Design review of a minibinder against an Mth938-like domain

A methionine on a strand of the target lies beside a helix rich in alanine, valine and leucine, forming a nonpolar patch bordered by charged side chains. The target is an Mth938-like domain-containing protein from Sphingomonadales, possibly a single domain of it, and the binder is a helical design of 77 residues. All structures and binding effects here are model predictions, and experiments might show something different.

Target sequence: MELRRDDAGQGPIVTGFAGRGFRVRDDVFPGGLLLSPVRALAWTGAPSPDELTLAVLGDLLDVEPRPEFLLLGTGAGLRQPPRAFVRELEAKGIGVEVMDSRAAARAWGVLRAEERWIVAALLPL

Starting binder: RRRRAAEEAARSAEARRYARSRSLFLRYLKQFLRKAPEAGMSDERVTEIYAEFSRGAKNYGEKFNALQQLLHELEAQ

The binder's first helix covers the patch. Its L26 rests on that methionine, M99, and on target F69, E97 and L111, while its F25, L29, K30 and L33 lie along the target helix from A103 to L111. At the border, binder Y18, R22 and S23 engage the acidic pair of target E68 and E97. Binder Y50 in the second helix and K63 in the third meet target E114, and binder Y60, also in the third, reaches target E68 and R116. This design is the initial running best.

The first mutant combines L26V with Y60R and ranks lower. The shorter valine still touches target F69 and E97 but no longer reaches M99 or L111. The arginine gives up the tyrosine's hydrogen bonds to target E68 and R116 for a salt bridge with E114. The binder shifts, and its Y18 also lets go of target E68.

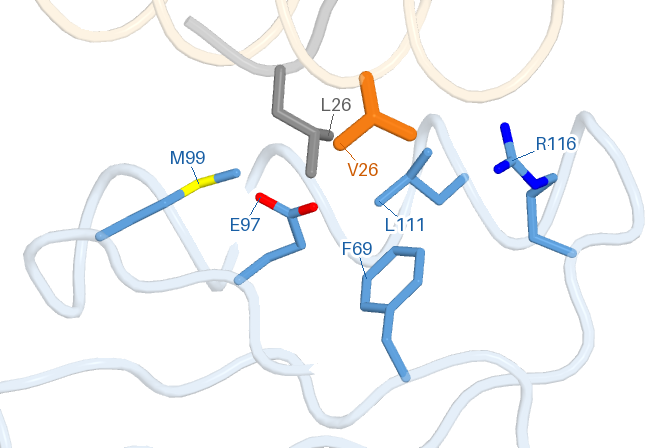
Binder L26V beside target F69, E97, M99 and L111, with the old side chain gray, the new one orange and target residues blue. In every panel, a dashed line is a polar contact in that particular model; the description keeps to bonds found in a majority of the models.

With F25I, L29G, L33A and Y50D, predicted binding is much weaker. No reliable pose emerges, so only the old contacts can guide an explanation. Glycine and alanine remove most of the nonpolar surface that covered target R106, A107, V110 and L111, and aspartate would put a negative charge near target E114.

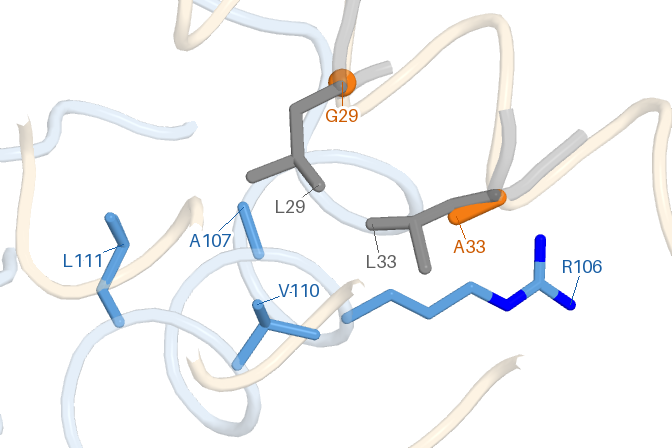
Binder L29G and L33A, overlaid on the starting pose, with target R106, A107, V110 and L111.

A19L, F25H, L29V and K63Y together bring a large predicted loss. The binder cannot be placed with confidence. Its A19, in the first helix, only grazed target E97, so likelier causes are poorer coverage of target L111 by binder positions 25 and 29 and the removal of the lysine's salt bridge to target E114.

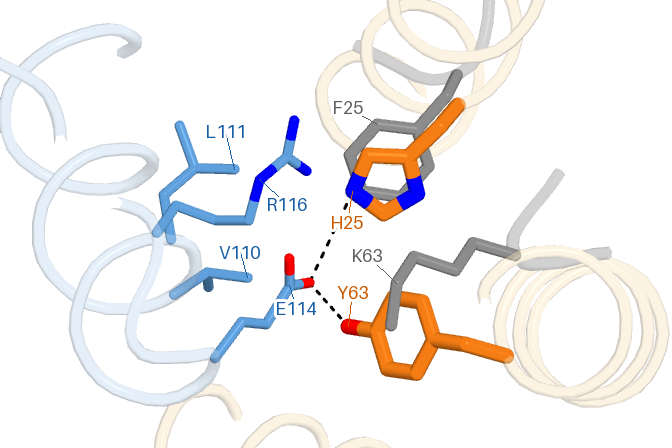
Binder K63Y and F25H with target V110, L111, E114 and R116.

Changing only the third helix, Y60Q with K63L ranks far lower. The original residues held the charged border, through hydrogen bonds to target E68 and R116 and a salt bridge to E114. The mutant has no dependable pose despite an unchanged first helix, which suggests that these polar contacts help to position the binder.

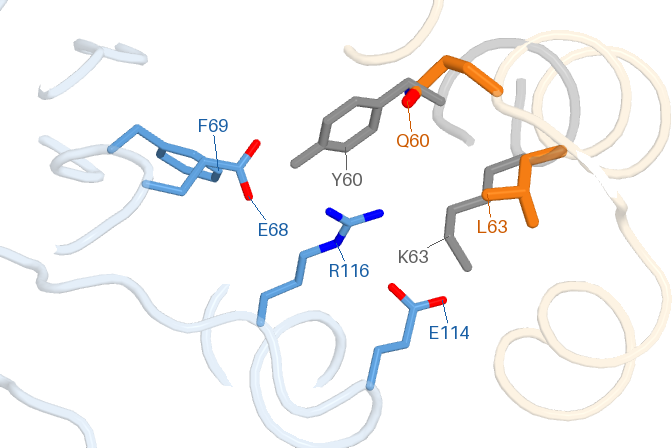
Binder Y60Q and K63L, overlaid on the starting pose, with target E68, E114 and R116.

The mutant carrying Y18W, L29A, L33I and Y50D is far inferior by the score, and its placement is uncertain. It removes the tyrosine hydroxyls that could bond to target E68 and E114, and alanine is probably too short to span target A107, V110 and L111 as leucine did.

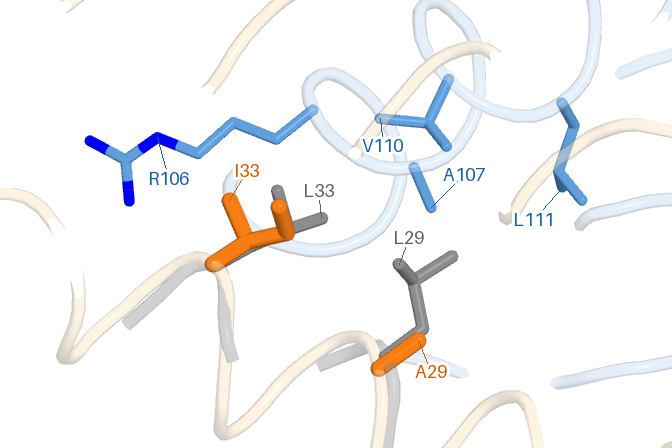
Binder L29A and L33I, overlaid on the starting pose, with target R106, A107, V110 and L111.

Pairing S23G with F25Y leaves predicted binding about the same. Tyrosine lies against target L111 as phenylalanine did, while glycine loses the serine's hydrogen bond to target E97. Unless the effects cancel, that bond is dispensable and either ring serves at binder position 25. Neither mutation is carried forward.

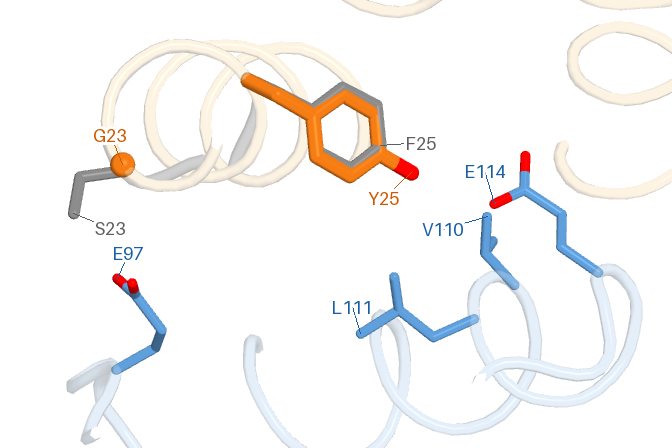
Binder F25Y and S23G with target E97, V110, L111 and E114.

L29Y plus Y50F is expected to hurt greatly. No trustworthy pose shows why, but tyrosine may be too bulky for the leucine's place against the target helix. Phenylalanine at binder position 50 also keeps the ring without the hydroxyl needed to bond to target E114.

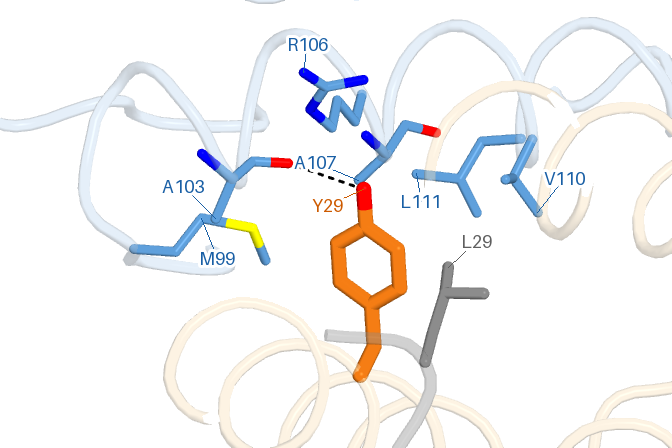
Binder L29Y with target M99, A107, V110 and L111.

Y18L and F25G make predicted binding much weaker and leave the pose unresolved. Leucine cannot reproduce the tyrosine's hydrogen bond to target E68, and glycine has no side chain to cover target L111. Its flexibility may also loosen the binder's first helix.

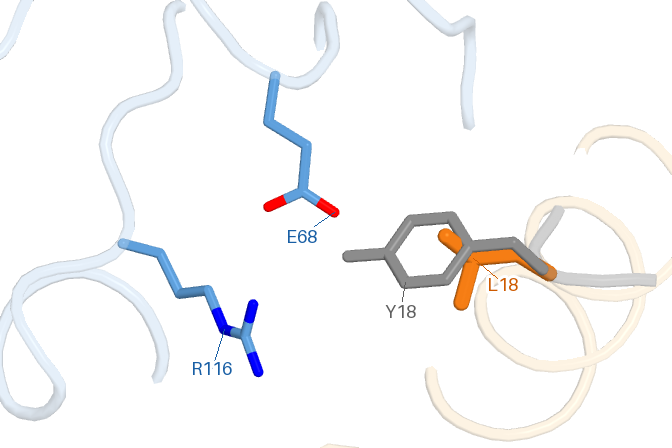
Binder Y18L, overlaid on the starting pose, with target E68 and R116.

The combination A19Q, L26K, K30R and Y60F ranks far lower, with no settled pose. Lysine would bring a charge to where leucine lay among target F69, M99 and L111, and phenylalanine cannot keep the hydrogen bonds to target E68 and R116. Either could be costly, but the four mutations cannot be separated here.

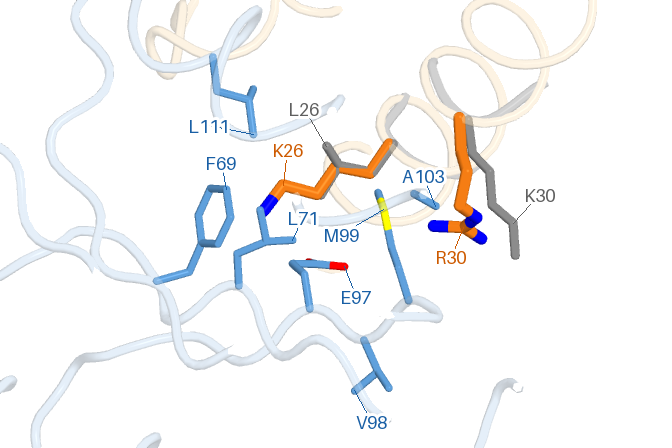
Binder L26K and K30R, overlaid on the starting pose, with target F69, E97, M99, A103 and L111.

For Y60V with K63I, the predicted loss is large and the binder again lacks a credible placement. These nonpolar side chains offer neither hydrogen bonds nor charge to target E68, E114 and R116. Both also branch close to the backbone, a shape that helices tend to disfavor.

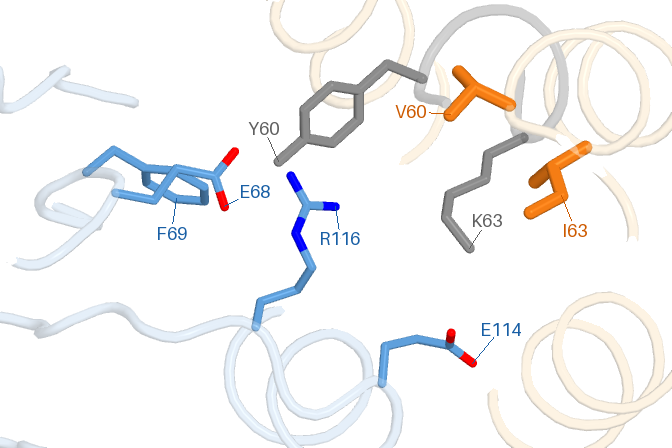
Binder Y60V and K63I with target E68, E114 and R116.

R22E together with L29F is far inferior by the score. The arginine formed salt bridges with target E68 and E97, so reversing its charge probably turns attraction into repulsion. A ring at binder position 29 may add crowding, though the pose is too uncertain to tell.

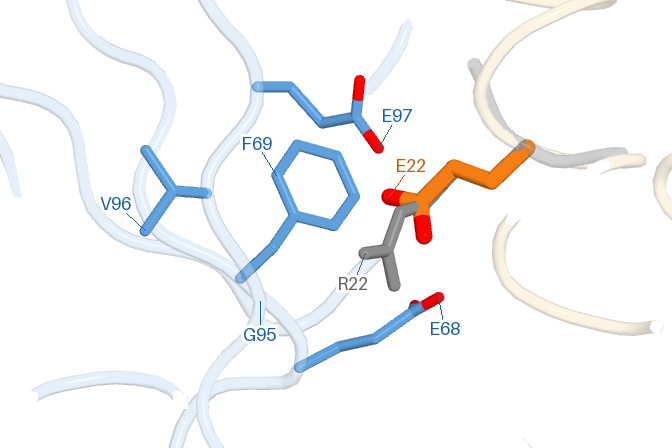
Binder R22E, overlaid on the starting pose, with target E68, F69 and E97.

With L26N and Y60V, predicted binding is weaker. Asparagine gains hydrogen bonds to target E97 and R116 but leaves M99 and L111, while valine makes no lasting contact and the binder shifts. The new polar bonds apparently do not repay these losses. Since a pose survives Y60V here, K63I probably contributed to the larger loss seen when those two were paired.

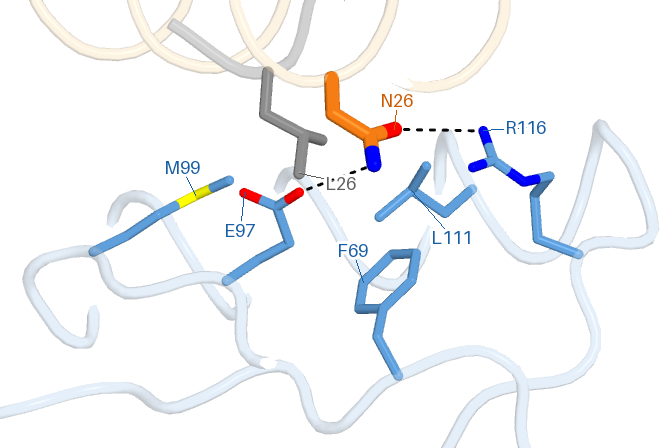
Binder L26N with target F69, E97, M99, L111 and R116.

G56D, in a binder loop, and A66V, in the third helix, give a predicted gain. Neither position touches the target steadily before or after, so the contacts do not explain the result, although an effect on the binder's own fold is possible. This mutant becomes the running best.

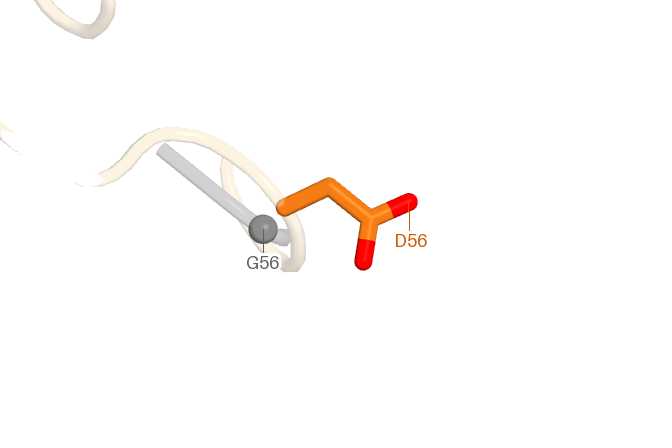
Binder G56D, with no target residue near enough to be drawn.

Adding L26F and D43F makes predicted binding stronger. The ring at binder position 26 keeps the leucine's partners, target F69, E97, M99 and L111. In the second helix, the aspartate only brushed target R106, whereas phenylalanine settles against V14, T15, G16, F17, A105 and R106. Binder K30 gains a hydrogen bond to the backbone of target V98, while binder Y18 and R22 lose their polar links to target E68. The newly covered surface is a plausible source of the gain, though neither mutation is tested alone. Both are carried forward.

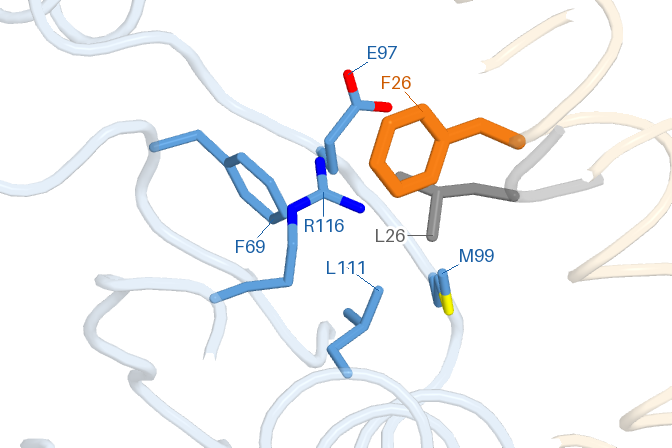
Binder L26F with target F69, E97, M99 and L111.

K30T with L33N ranks lower than this running best. Threonine loses the bond to the backbone of target V98 and scarcely reaches M99. Asparagine keeps contact with target R106 but leaves A103 and A107, small nonpolar residues that probably suit a hydrocarbon neighbor better than an amide.

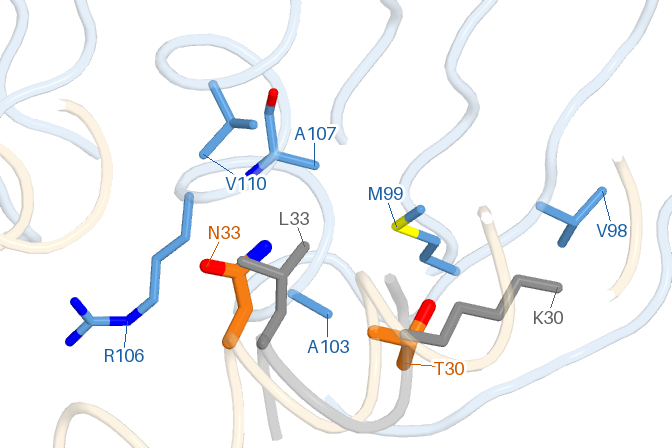
Binder L33N and K30T with target V98, M99, A103, R106 and A107.

R22K, K30R, L33V and P37A, all in the first helix, are together expected to help. Lysine preserves the salt bridge to target E97. Arginine trades the backbone bond for a salt bridge with target D100 and lies against L78 as well as M99. Valine keeps target A103 and R106, leaving A107 to binder L29. Alanine touches target R106 as proline did and may make the helix more regular. The arginine's reach is an attractive explanation, but the credit belongs to the set, and all four enter the running best.

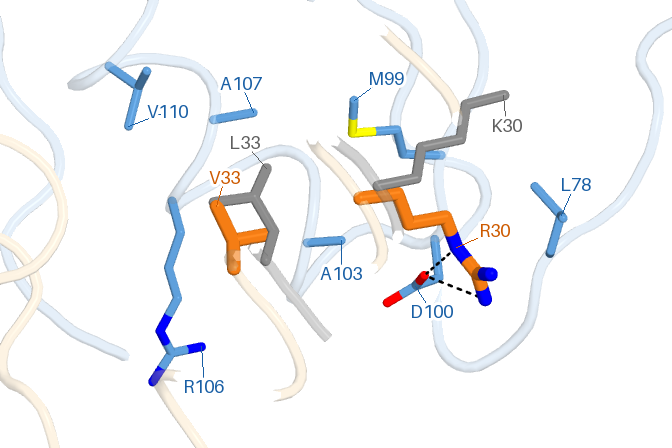
Binder L33V and K30R with target L78, M99, D100, A103 and R106.

The set K22A, L29K, R30E and F43L produces a large predicted loss and no convincing pose. It removes the positive partners of target E97 and D100, puts a like charge near D100, and brings lysine to the nonpolar face of the target helix. Leucine may also fill the site by target V14 and A105 less fully than the ring did.

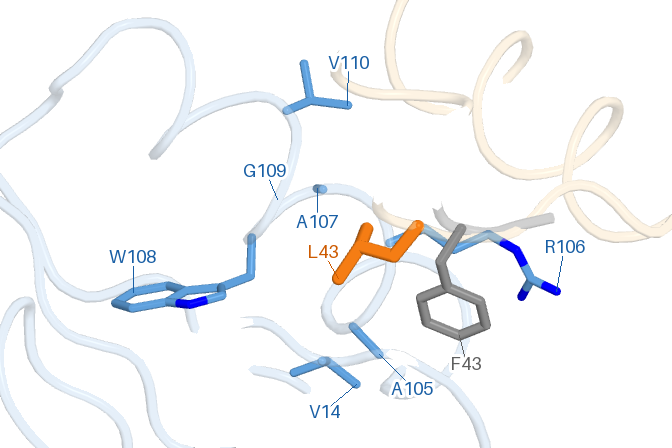
Binder F43L, overlaid on the earlier design's pose, with target V14, A105, R106 and G109.

F26I with Y50K ranks far lower. Isoleucine retains target F69 and E97 but loses L111, as valine and asparagine did at this position. Lysine touches target A113 instead of V110 and E114, forming no salt bridge with the glutamate despite its charge. Binder R30 also loses target L78 and D100, so the disturbance extends beyond the mutated positions.

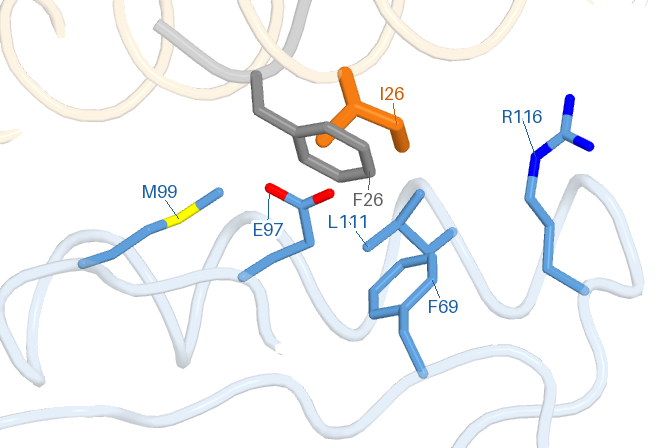
Binder F26I with target F69, E97, M99 and L111.

Combining L29V and F43Q weakens predicted binding. Valine holds target A107 and V110 but falls short of M99 and L111. Glutamine bonds to the backbone of target R106 yet gives up V14 through F17 and A105, and binder R30 again loses its salt bridge. As with L26N, an added hydrogen bond seems unable to offset lost packing.

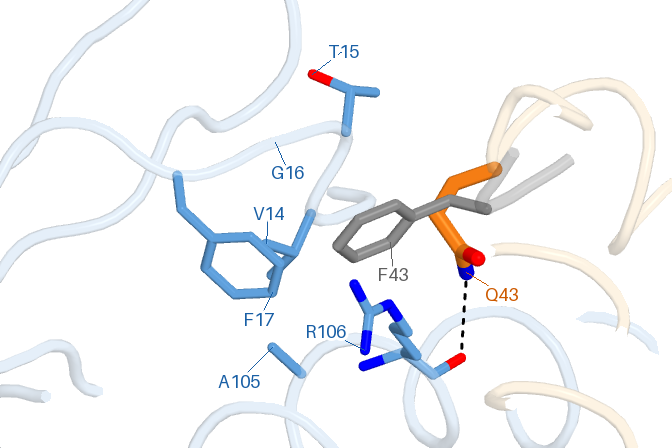
Binder F43Q with target V14, T15, G16, F17, A105 and R106.

The best design overall carries R22K, L26F, K30R, L33V, P37A, D43F, G56D and A66V. It ranks far higher than the start, and its interface is predicted with confidence.

Final binder: RRRRAAEEAARSAEARRYARSKSLFFRYLRQFVRKAAEAGMSFERVTEIYAEFSRDAKNYGEKFNVLQQLLHELEAQ

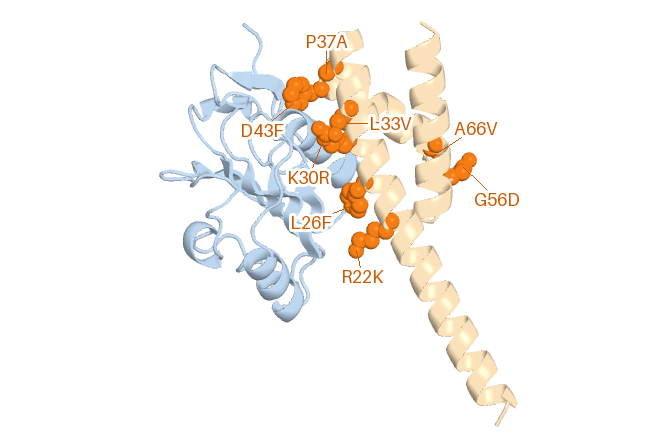
The whole final complex, with the target pale blue, the binder pale orange and side chains that differ from the start as orange spheres.

The predictions favor a binder that covers this target's nonpolar surface broadly. That means phenylalanine or leucine at position 26 to span target F69 and L111, phenylalanine or tyrosine at 25 over target L111, and leucine at 29 between target M99 and the helix. A nonpolar residue such as valine suits binder position 33, and phenylalanine at 43 extends the interface to target V14 through F17.

Around that core, the predictions favor positive side chains at binder positions 22, 30 and 63, facing target E97, D100 and E114 respectively, and tyrosines at binder positions 50 and 60 to hydrogen-bond with target E114 and R116. They disfavor shortened or polar side chains at binder positions 26, 29 and 43, rings at 29, acidic residues facing the target's acids, and removal of the third helix's polar contacts. Because every mutant changes several residues, each of these preferences is an inference from combinations.